# A small helical binder on a TetR-family regulator

The surface we are looking at belongs to a TetR-family transcriptional regulator from Bacillales. It is helical and rich in acidic side chains, with a hydrophobic patch among them, and a 65-residue minibinder covers it mainly with its second helix.

The target sequence: MARSKEFEINDVLDKAIHLFWEQGYEKTSMQNLVEHMGIHKRSMYDTFGDKHSLYLKALERCVNTTEEKLLKKVEEAPTIKGAIRKLLESSLEYEDMERKGCLVVNCATELALRDDLASNQVKRNFESTQAILVDLIQNGQASGELSTHPDAKTLAMVIFNLWIGIRVQARVVTDYAELYAMIDGALELLE

The starting binder: MTREEVLEFVEEVMKIGHELVDEIAKYIKENPDEFAGIFPDTVKNDLYAFLLRFKWRAQGAAHQL

Structure prediction before any mutation:
């Protein structure tokens, strides 16, 4: 048996994120996780607890890394319309080829209706994204960059649901040009 | 304050704010026993989002000057 190796918690969590993303929560066993994460079983229990506790930590990690990248791209954008484009395009940009997307959408459909802790994490992420969109759109409306109709809350909800829908479609569609064209179309509605 | 003065103030606040957010997250990460149950990256992102929302609201207000 190979000796136990020291591990970085975040590297190991990223492996768990990938497996949960690929197989889902219910179909992933602790044995699958031990083998995939490459750490000793005792170390996994000591560090992360049971499967449910590990999943919640993986979900928090996934949310945090995704949100950090999004916030930086949104801040760097020179226009409000550009910031909204970056937000929508983040759903199509696969920086981490080992991990495609974020667990949040998967969690929302698989667990959120019957797991209060997972539901709370998804809800907070969705509400944060919507709040960012409302404030961005209100800024653009105040500056005259964006049309004042419809109101910012309505536009934010429309854009947020496109953000969700693009993340779902990206897993199925083979030609992303259609999804980029939809983003172009959505941005024209903001004018 | 003029529009330009507000926008310059916002820029200064954002610079200080970014430094503060990074220092808070670093301190939490280095003191895990004192902050058991708190995720440093969650706090960092929450503060960063708050800072950006301040920026956008203040810029929006400046546009009305």
């Amino acid at each position: 048996m190979a000796r136990s190796k020291e591990f970085e918690i975040n590297d190991v969590l990223d492996k768990a994120i990938h497996l949960f993303w690929e197989q889902g929560y219910e179909k992933t066993s602790m044995q699958n996780l031990v083998e995939h994460m490459g750490i000793h079983k005792r170390s996994m229990y000591d560090t992360f607890g049971d499967k449910h506790s590990l999943y919640l930590k993986a979900l928090e990690r996934c949310v945090n890394t995704t949100e950090e990248k999004l916030l930086k791209k949104v801040e760097e954008a020179p226009t409000i319309k550009g910031a909204i484009r970056k937000l929508l395009e983040s759903s199509l940009e696969y920086e981490d080829m080992e991990r495609k997307g974020c667990l949040v959408v998967n969690c929302a459909t698989e667990l959120a209706l019957r797991d209060d802790l997972a539901s709370n994490q998804v809800k907070r992420n969705f509400e944060s994204t919507q709040a960012i969109l409302v404030d961005l759109i209100q800024n653009g409306q105040a500056s005259g960059e964006l049309s004042t109709h419809p109101d910012a809350k309505t536009l934010a909800m429309v854009i947020f649901n496109l953000w969700i829908g693009i993340r779902v479609q990206a897993r199925v569609v083979t030609d992303y040009a259609e999804l980029y064209a939809m983003i172009d179309g959505a941005l024209e509605l903001l004018e | 304050m003029t529009r330009e003065e507000v926008l310059e103030f916002v820029e200064e606040v954002m610079k200080i704010g970014h430094e503060l957010v990074d220092e808070i997250a670093k301190y939490i990460k280095e003191n895990p026993d004192e902050f058991a149950g708190i995720f440093p990256d969650t706090v960092k992102n929450d503060l960063y989002a708050f800072l950006l929302r301040f920026k956008w609201r203040a810029q929006g207000a400046a546009h009305q000057l």

On the target, E60, N64, E67 and E68 lie at one end of the site, and L71, V74 and E75 follow. Another stretch contributes I132, D135, L136 and N139. Every structure here is a computer prediction, and every effect comes from comparing those predictions, with nothing measured. Each candidate makes substitutions in the running best binder and is judged against it.

## The second helix and its neighbours

We begin with R53K and W56M. The binder's R53 forms a salt bridge with target D135. W56 lies against target V74, I132, D135, L136 and N139, and its backbone hydrogen-bonds to N139. The pair is expected to hurt badly, and we keep the starting design. No reliable bound arrangement emerges. Lysine keeps the charge and methionine stays hydrophobic, so reach or shape may matter, but we cannot say at which position.

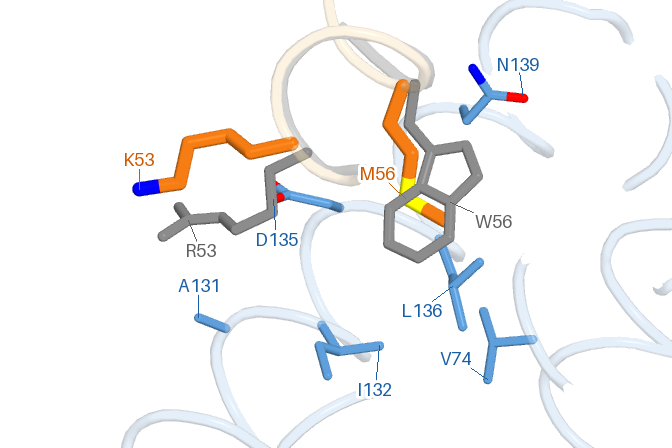
W56M and R53K near target V74, I132, D135, L136 and N139, with old side chains gray, new ones orange and target residues blue. Here and below, any dashes link polar atoms that lie close in one sampled model; the description keeps to bonds found in a majority of the models.

Next come F39L, in the binder's loop, and A49V, in its second helix. F39 rests on target E60, and A49 on target L71. The predicted effect is about neutral, so neither is kept. Leucine still meets E60 and valine reaches I132 as well as L71, while the binder's N45 loses touch with target E67. These positions seem to tolerate modest hydrophobic swaps, unless the effects cancel.

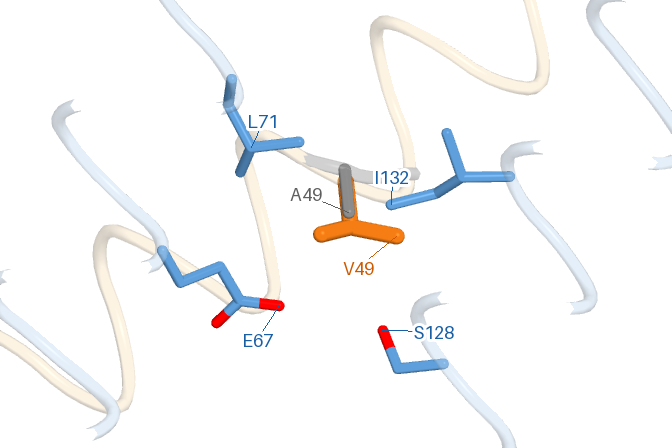
A49V beside target E67, L71, S128 and I132.

Now consider H18K with Y48R. H18, in the binder's first helix, hydrogen-bonds to target E75. Y48 does too, and also lies against target L71 and K72. We expect this candidate to hurt, and set it aside. Both new residues form salt bridges with E75, but position 48 loses K72. The binder's K44 also loses its bridge to target E68, and its D46 comes close to the like-charged target E67. Those costs may outweigh the added charge pairing.

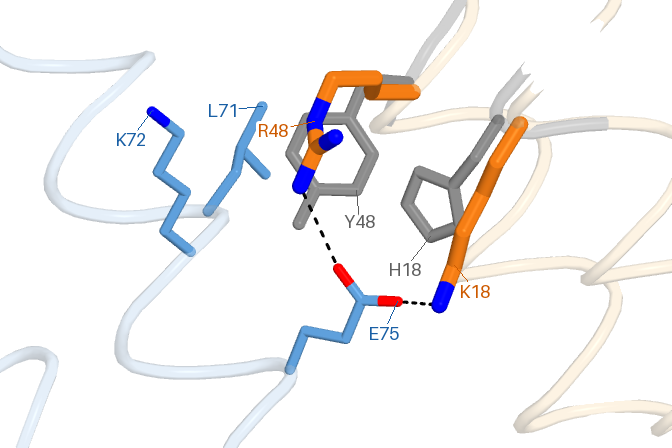
Y48R and H18K with target L71, K72 and E75.

The next candidate combines N45R and Q59M. The binder's N45 hydrogen-bonds to the backbone of target N64 and touches E67 and E68, while Q59 hydrogen-bonds to target N139. Here the expected harm is large, and both are dropped. The model cannot place this binder with confidence. Arginine may be too bulky despite its acidic neighbours, or methionine's inability to replace the glutamine's hydrogen bond may be responsible.

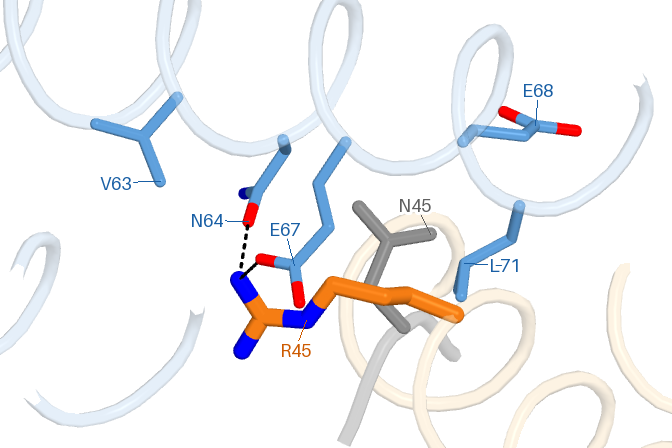
N45R among target V63, N64, E67, E68 and L71.

## The loop and the hydrophobic patch

Back in the loop, F39N replaces the phenylalanine that rests on target E60. This substitution is expected to help, and it gives us a new running best. Asparagine keeps the contact and adds a hydrogen bond to E60. An amide can donate a hydrogen bond to a carboxylate, which neither phenylalanine nor leucine can, and that is the likely advantage.

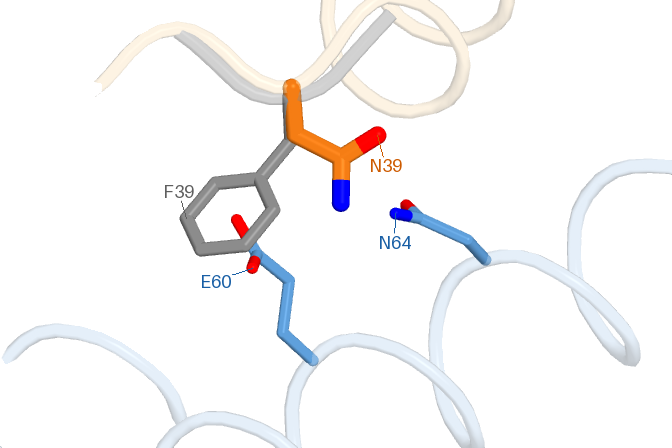
F39N next to target E60 and N64.

On that background we try L52E and R57L. The binder's L52 sits against target L71 and E75, and R57 forms a salt bridge with target D135. Together they are expected to hurt severely, so the running best stands. There is no trustworthy complex to inspect. Chemistry offers a possible reason for each: glutamate brings negative charge toward L71 and E75, and leucine cannot pair with D135.

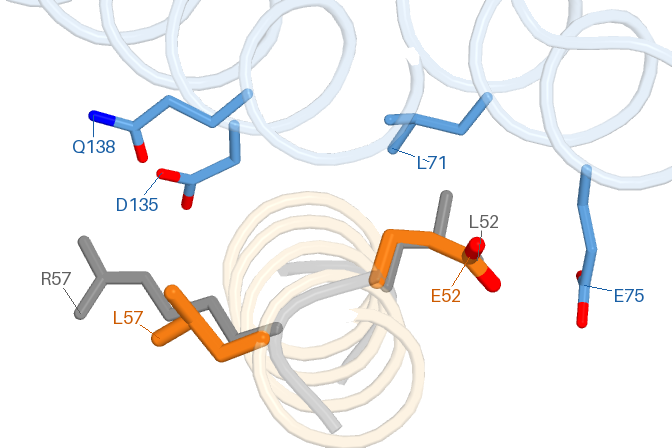
L52E and R57L, laid onto the earlier design's pose, near target L71, E75, D135 and Q138.

Then we have K44R and W56L. The binder's K44 bridges to target E68, and W56 spans the target from V74 to N139. The prediction is that this pair helps, and both are carried forward. Arginine keeps the E68 bridge. Leucine gives up V74 and I132 but holds D135, L136 and N139, including the backbone hydrogen bond. The binder's L52 now reaches V74, while Y48 loses its L71 and K72 contacts and its hydrogen bond to E75. Perhaps the smaller residue lets the helix settle differently, though this candidate alone cannot assign the credit.

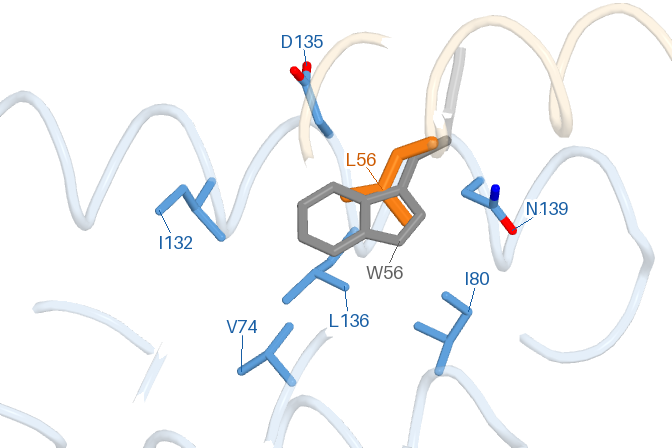
W56L among target V74, I80, I132, D135, L136 and N139.

H18F and L56F each introduce a phenyl ring. H18 has been hydrogen-bonding to target E75, and L56 has been touching target D135, L136 and N139. The combination is expected to hurt a great deal, and we discard it. F18 touches E75 without a hydrogen bond, and F56 reaches V74 but loses N139 altogether. Elsewhere, the binder's Y48 regains L71 and its K55 bridges to E75. The lost hydrogen bonds are plausible causes, but we cannot separate them.

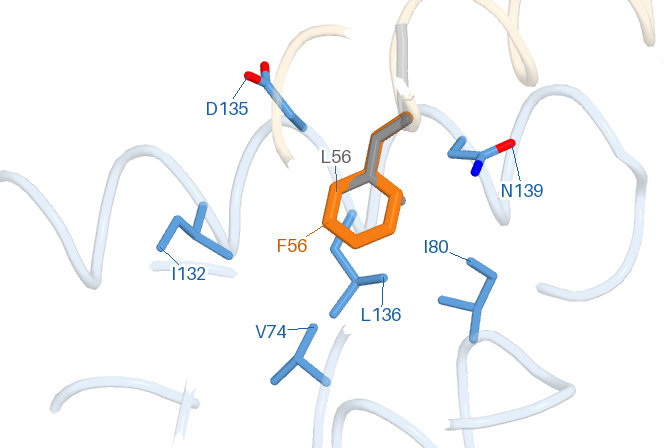
L56F with target V74, I80, I132, D135, L136 and N139.

## The acidic rim and the middle of the helix

We turn to D41A and K55D. The binder's D41 lies against target N64, while K55 only grazes target E75. A large loss is predicted, and neither substitution stays. The binder no longer finds a convincing placement. Such light contacts explain little, although an aspartate at 55 could repel E75, and alanine offers N64 less to touch.

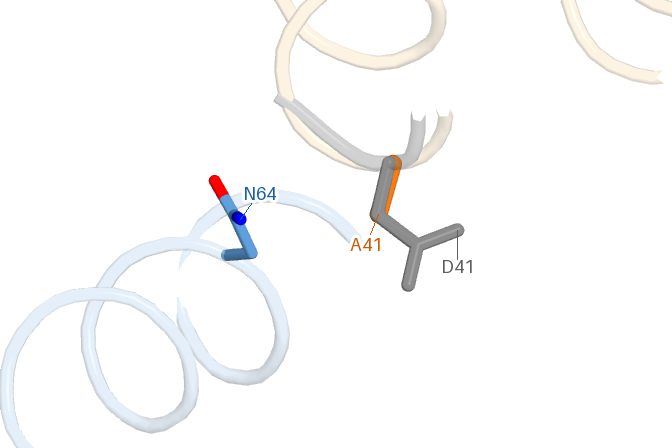
D41A beside target N64.

Another candidate pairs D41E with N45V. D41 touches target N64, and N45 hydrogen-bonds to that residue's backbone and touches target E68. These are expected to help, and both join the running best. Glutamate still meets N64, although it approaches the like charge of E68. Valine trades the hydrogen bond for packing on N64 and E67. The binder's Y48 now touches L71 and hydrogen-bonds to the backbones of L71 and K72. Its D46 moves away from E67, and L56 loses some contact with N139. A snugger fit may explain the gain, but neither substitution is tested alone.

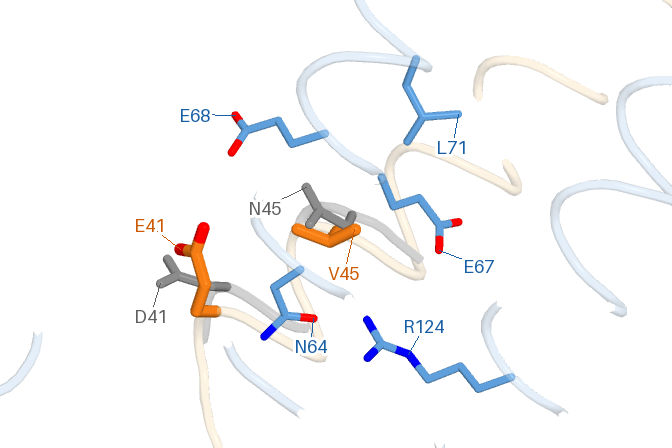
N45V and D41E near target N64, E67, E68, L71 and R124.

Further along the helix are L52D and R57N. L52 now covers target L71, V74 and E75, and R57 still bridges to target D135. We expect this to hurt greatly, so the running best is unchanged. The prediction gives no dependable pose. As with L52E and R57L, an acid replaces a hydrophobic contact while a positive charge disappears, and either could account for the result.

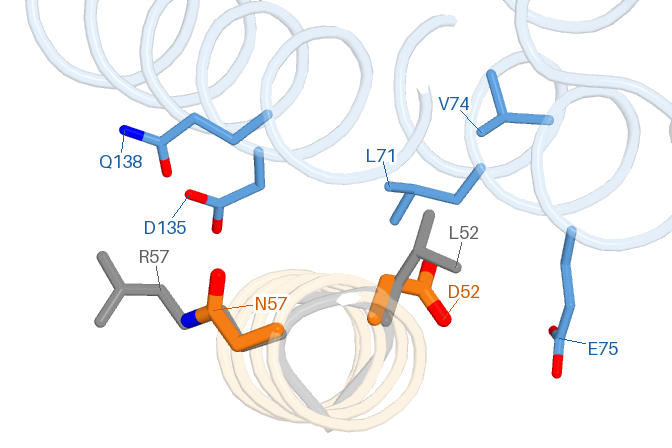
L52D and R57N, laid onto the earlier design's pose, with target L71, V74, E75, D135 and Q138.

R44K restores the original lysine where the binder's arginine bridges to target E68. It is expected to make little difference, and arginine stays. Lysine makes the same bridge, which suggests that either cation serves and that W56L supplied the earlier gain. The binder's K55 and L56 gain contact with E75 and N139, respectively. Y48 loses its L71 contact and its hydrogen bonds to the target backbone at no evident net cost, so we should not overrate those.

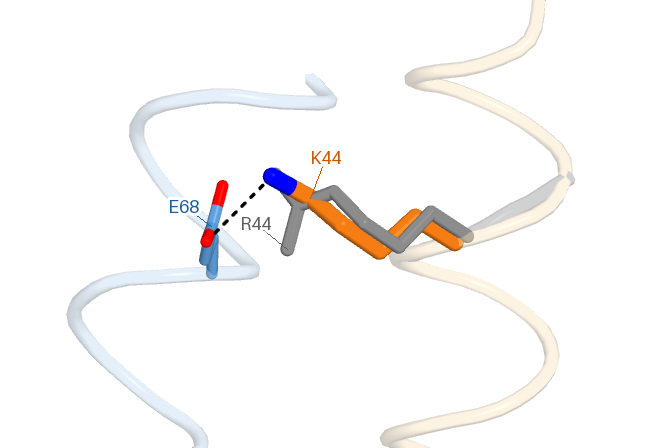
R44K opposite target E68.

N39F is also a reversal, replacing the loop asparagine that hydrogen-bonds to target E60. This one is expected to hurt, and we keep asparagine. Phenylalanine touches E60 but cannot make the bond. The binder's V45 gains contact with target E68, and Y48 sheds the same contacts as in the previous candidate. Since that candidate fared about the same without them, the E60 hydrogen bond is the likelier explanation.

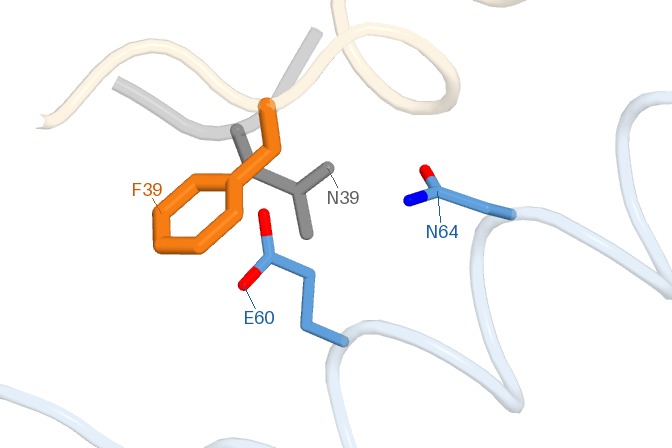
N39F beside target E60 and N64.

## The face around target D135

With L56N, we change a binder leucine that lies on target D135 and L136 and hydrogen-bonds to N139 through its backbone. The substitution is expected to hurt sharply, and leucine remains. No credible complex is predicted. Asparagine is close to leucine in size but polar, so this spot beside L136 probably needs a hydrophobic side chain.

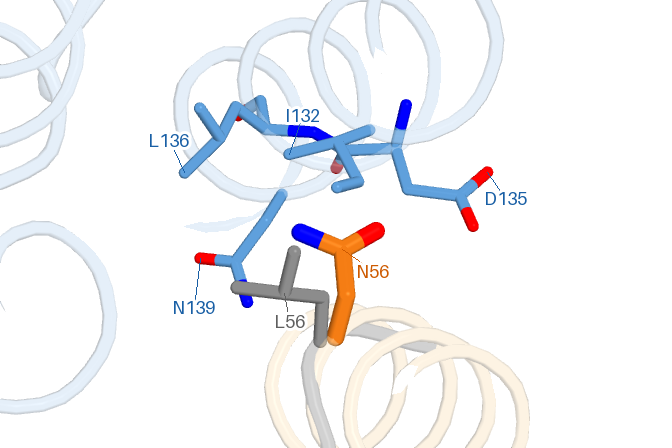
L56N, laid onto the earlier design's pose, near target I132, D135, L136 and N139.

R53Y replaces a binder arginine that now lies along target A131 and I132 and bridges to D135. Heavy harm is expected, and arginine is retained. The binder's position on the target becomes uncertain. Tyrosine cannot form the salt bridge, and its rigid ring may fit poorly where a flexible chain lay.

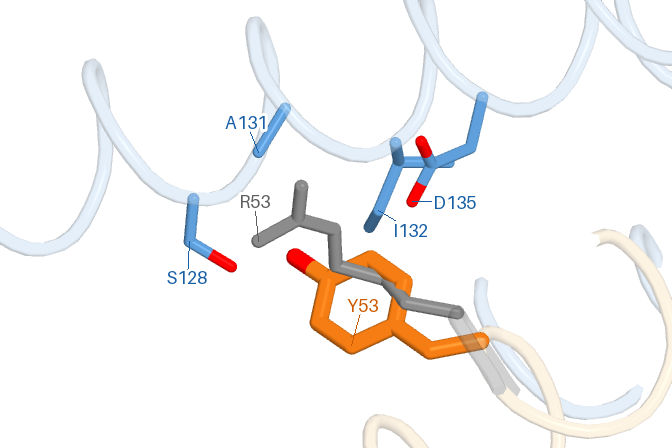
R53Y with target S128, A131, I132 and D135.

## The interface as a whole

The best design overall carries F39N, D41E, K44R, N45V and W56L. It is predicted to bind far better than the starting design, and its interface is modelled with confidence.

Its sequence: MTREEVLEFVEEVMKIGHELVDEIAKYIKENPDEFAGINPETVRVDLYAFLLRFKLRAQGAAHQL

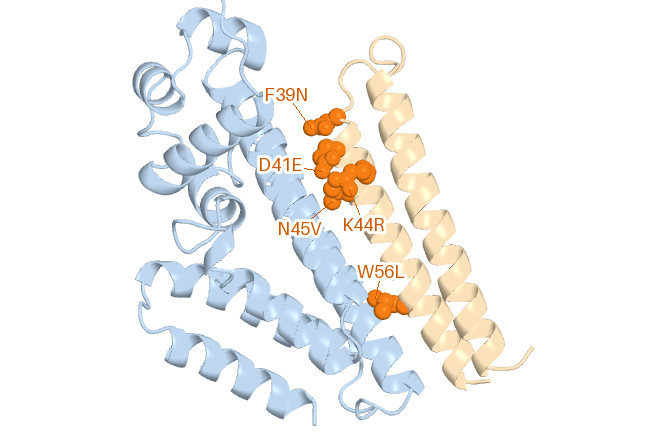
The whole final complex, with the target pale blue, the binder pale orange and the side chains that differ from the start as orange spheres.

So what does this target want? The predictions favor a helix with hydrophobic side chains in the middle and polar partners for the surrounding acids. Binder L52 covers target L71 and V74, and L56 sits on L136. At 56, leucine is preferred to tryptophan and much preferred to asparagine, while methionine and phenylalanine fare poorly in the pairs tried.

Around that centre, the predictions favor arginine at 53 for target D135, a hydrogen-bonding asparagine at 39 for E60, and either lysine or arginine at 44 for E68. E41 and V45 are favored as a pair beside N64. On evidence from paired substitutions only, it seems prudent to keep R57 for D135, H18 and Y48 for E75, and Q59 for N139.

The same predictions argue against a polar residue at 56 or tyrosine at 53 and, less directly, against acids at 52 or 55. Nor do they reward positive charge indiscriminately: on this acidic surface, a side chain apparently has to fit its place as well as complement the charge.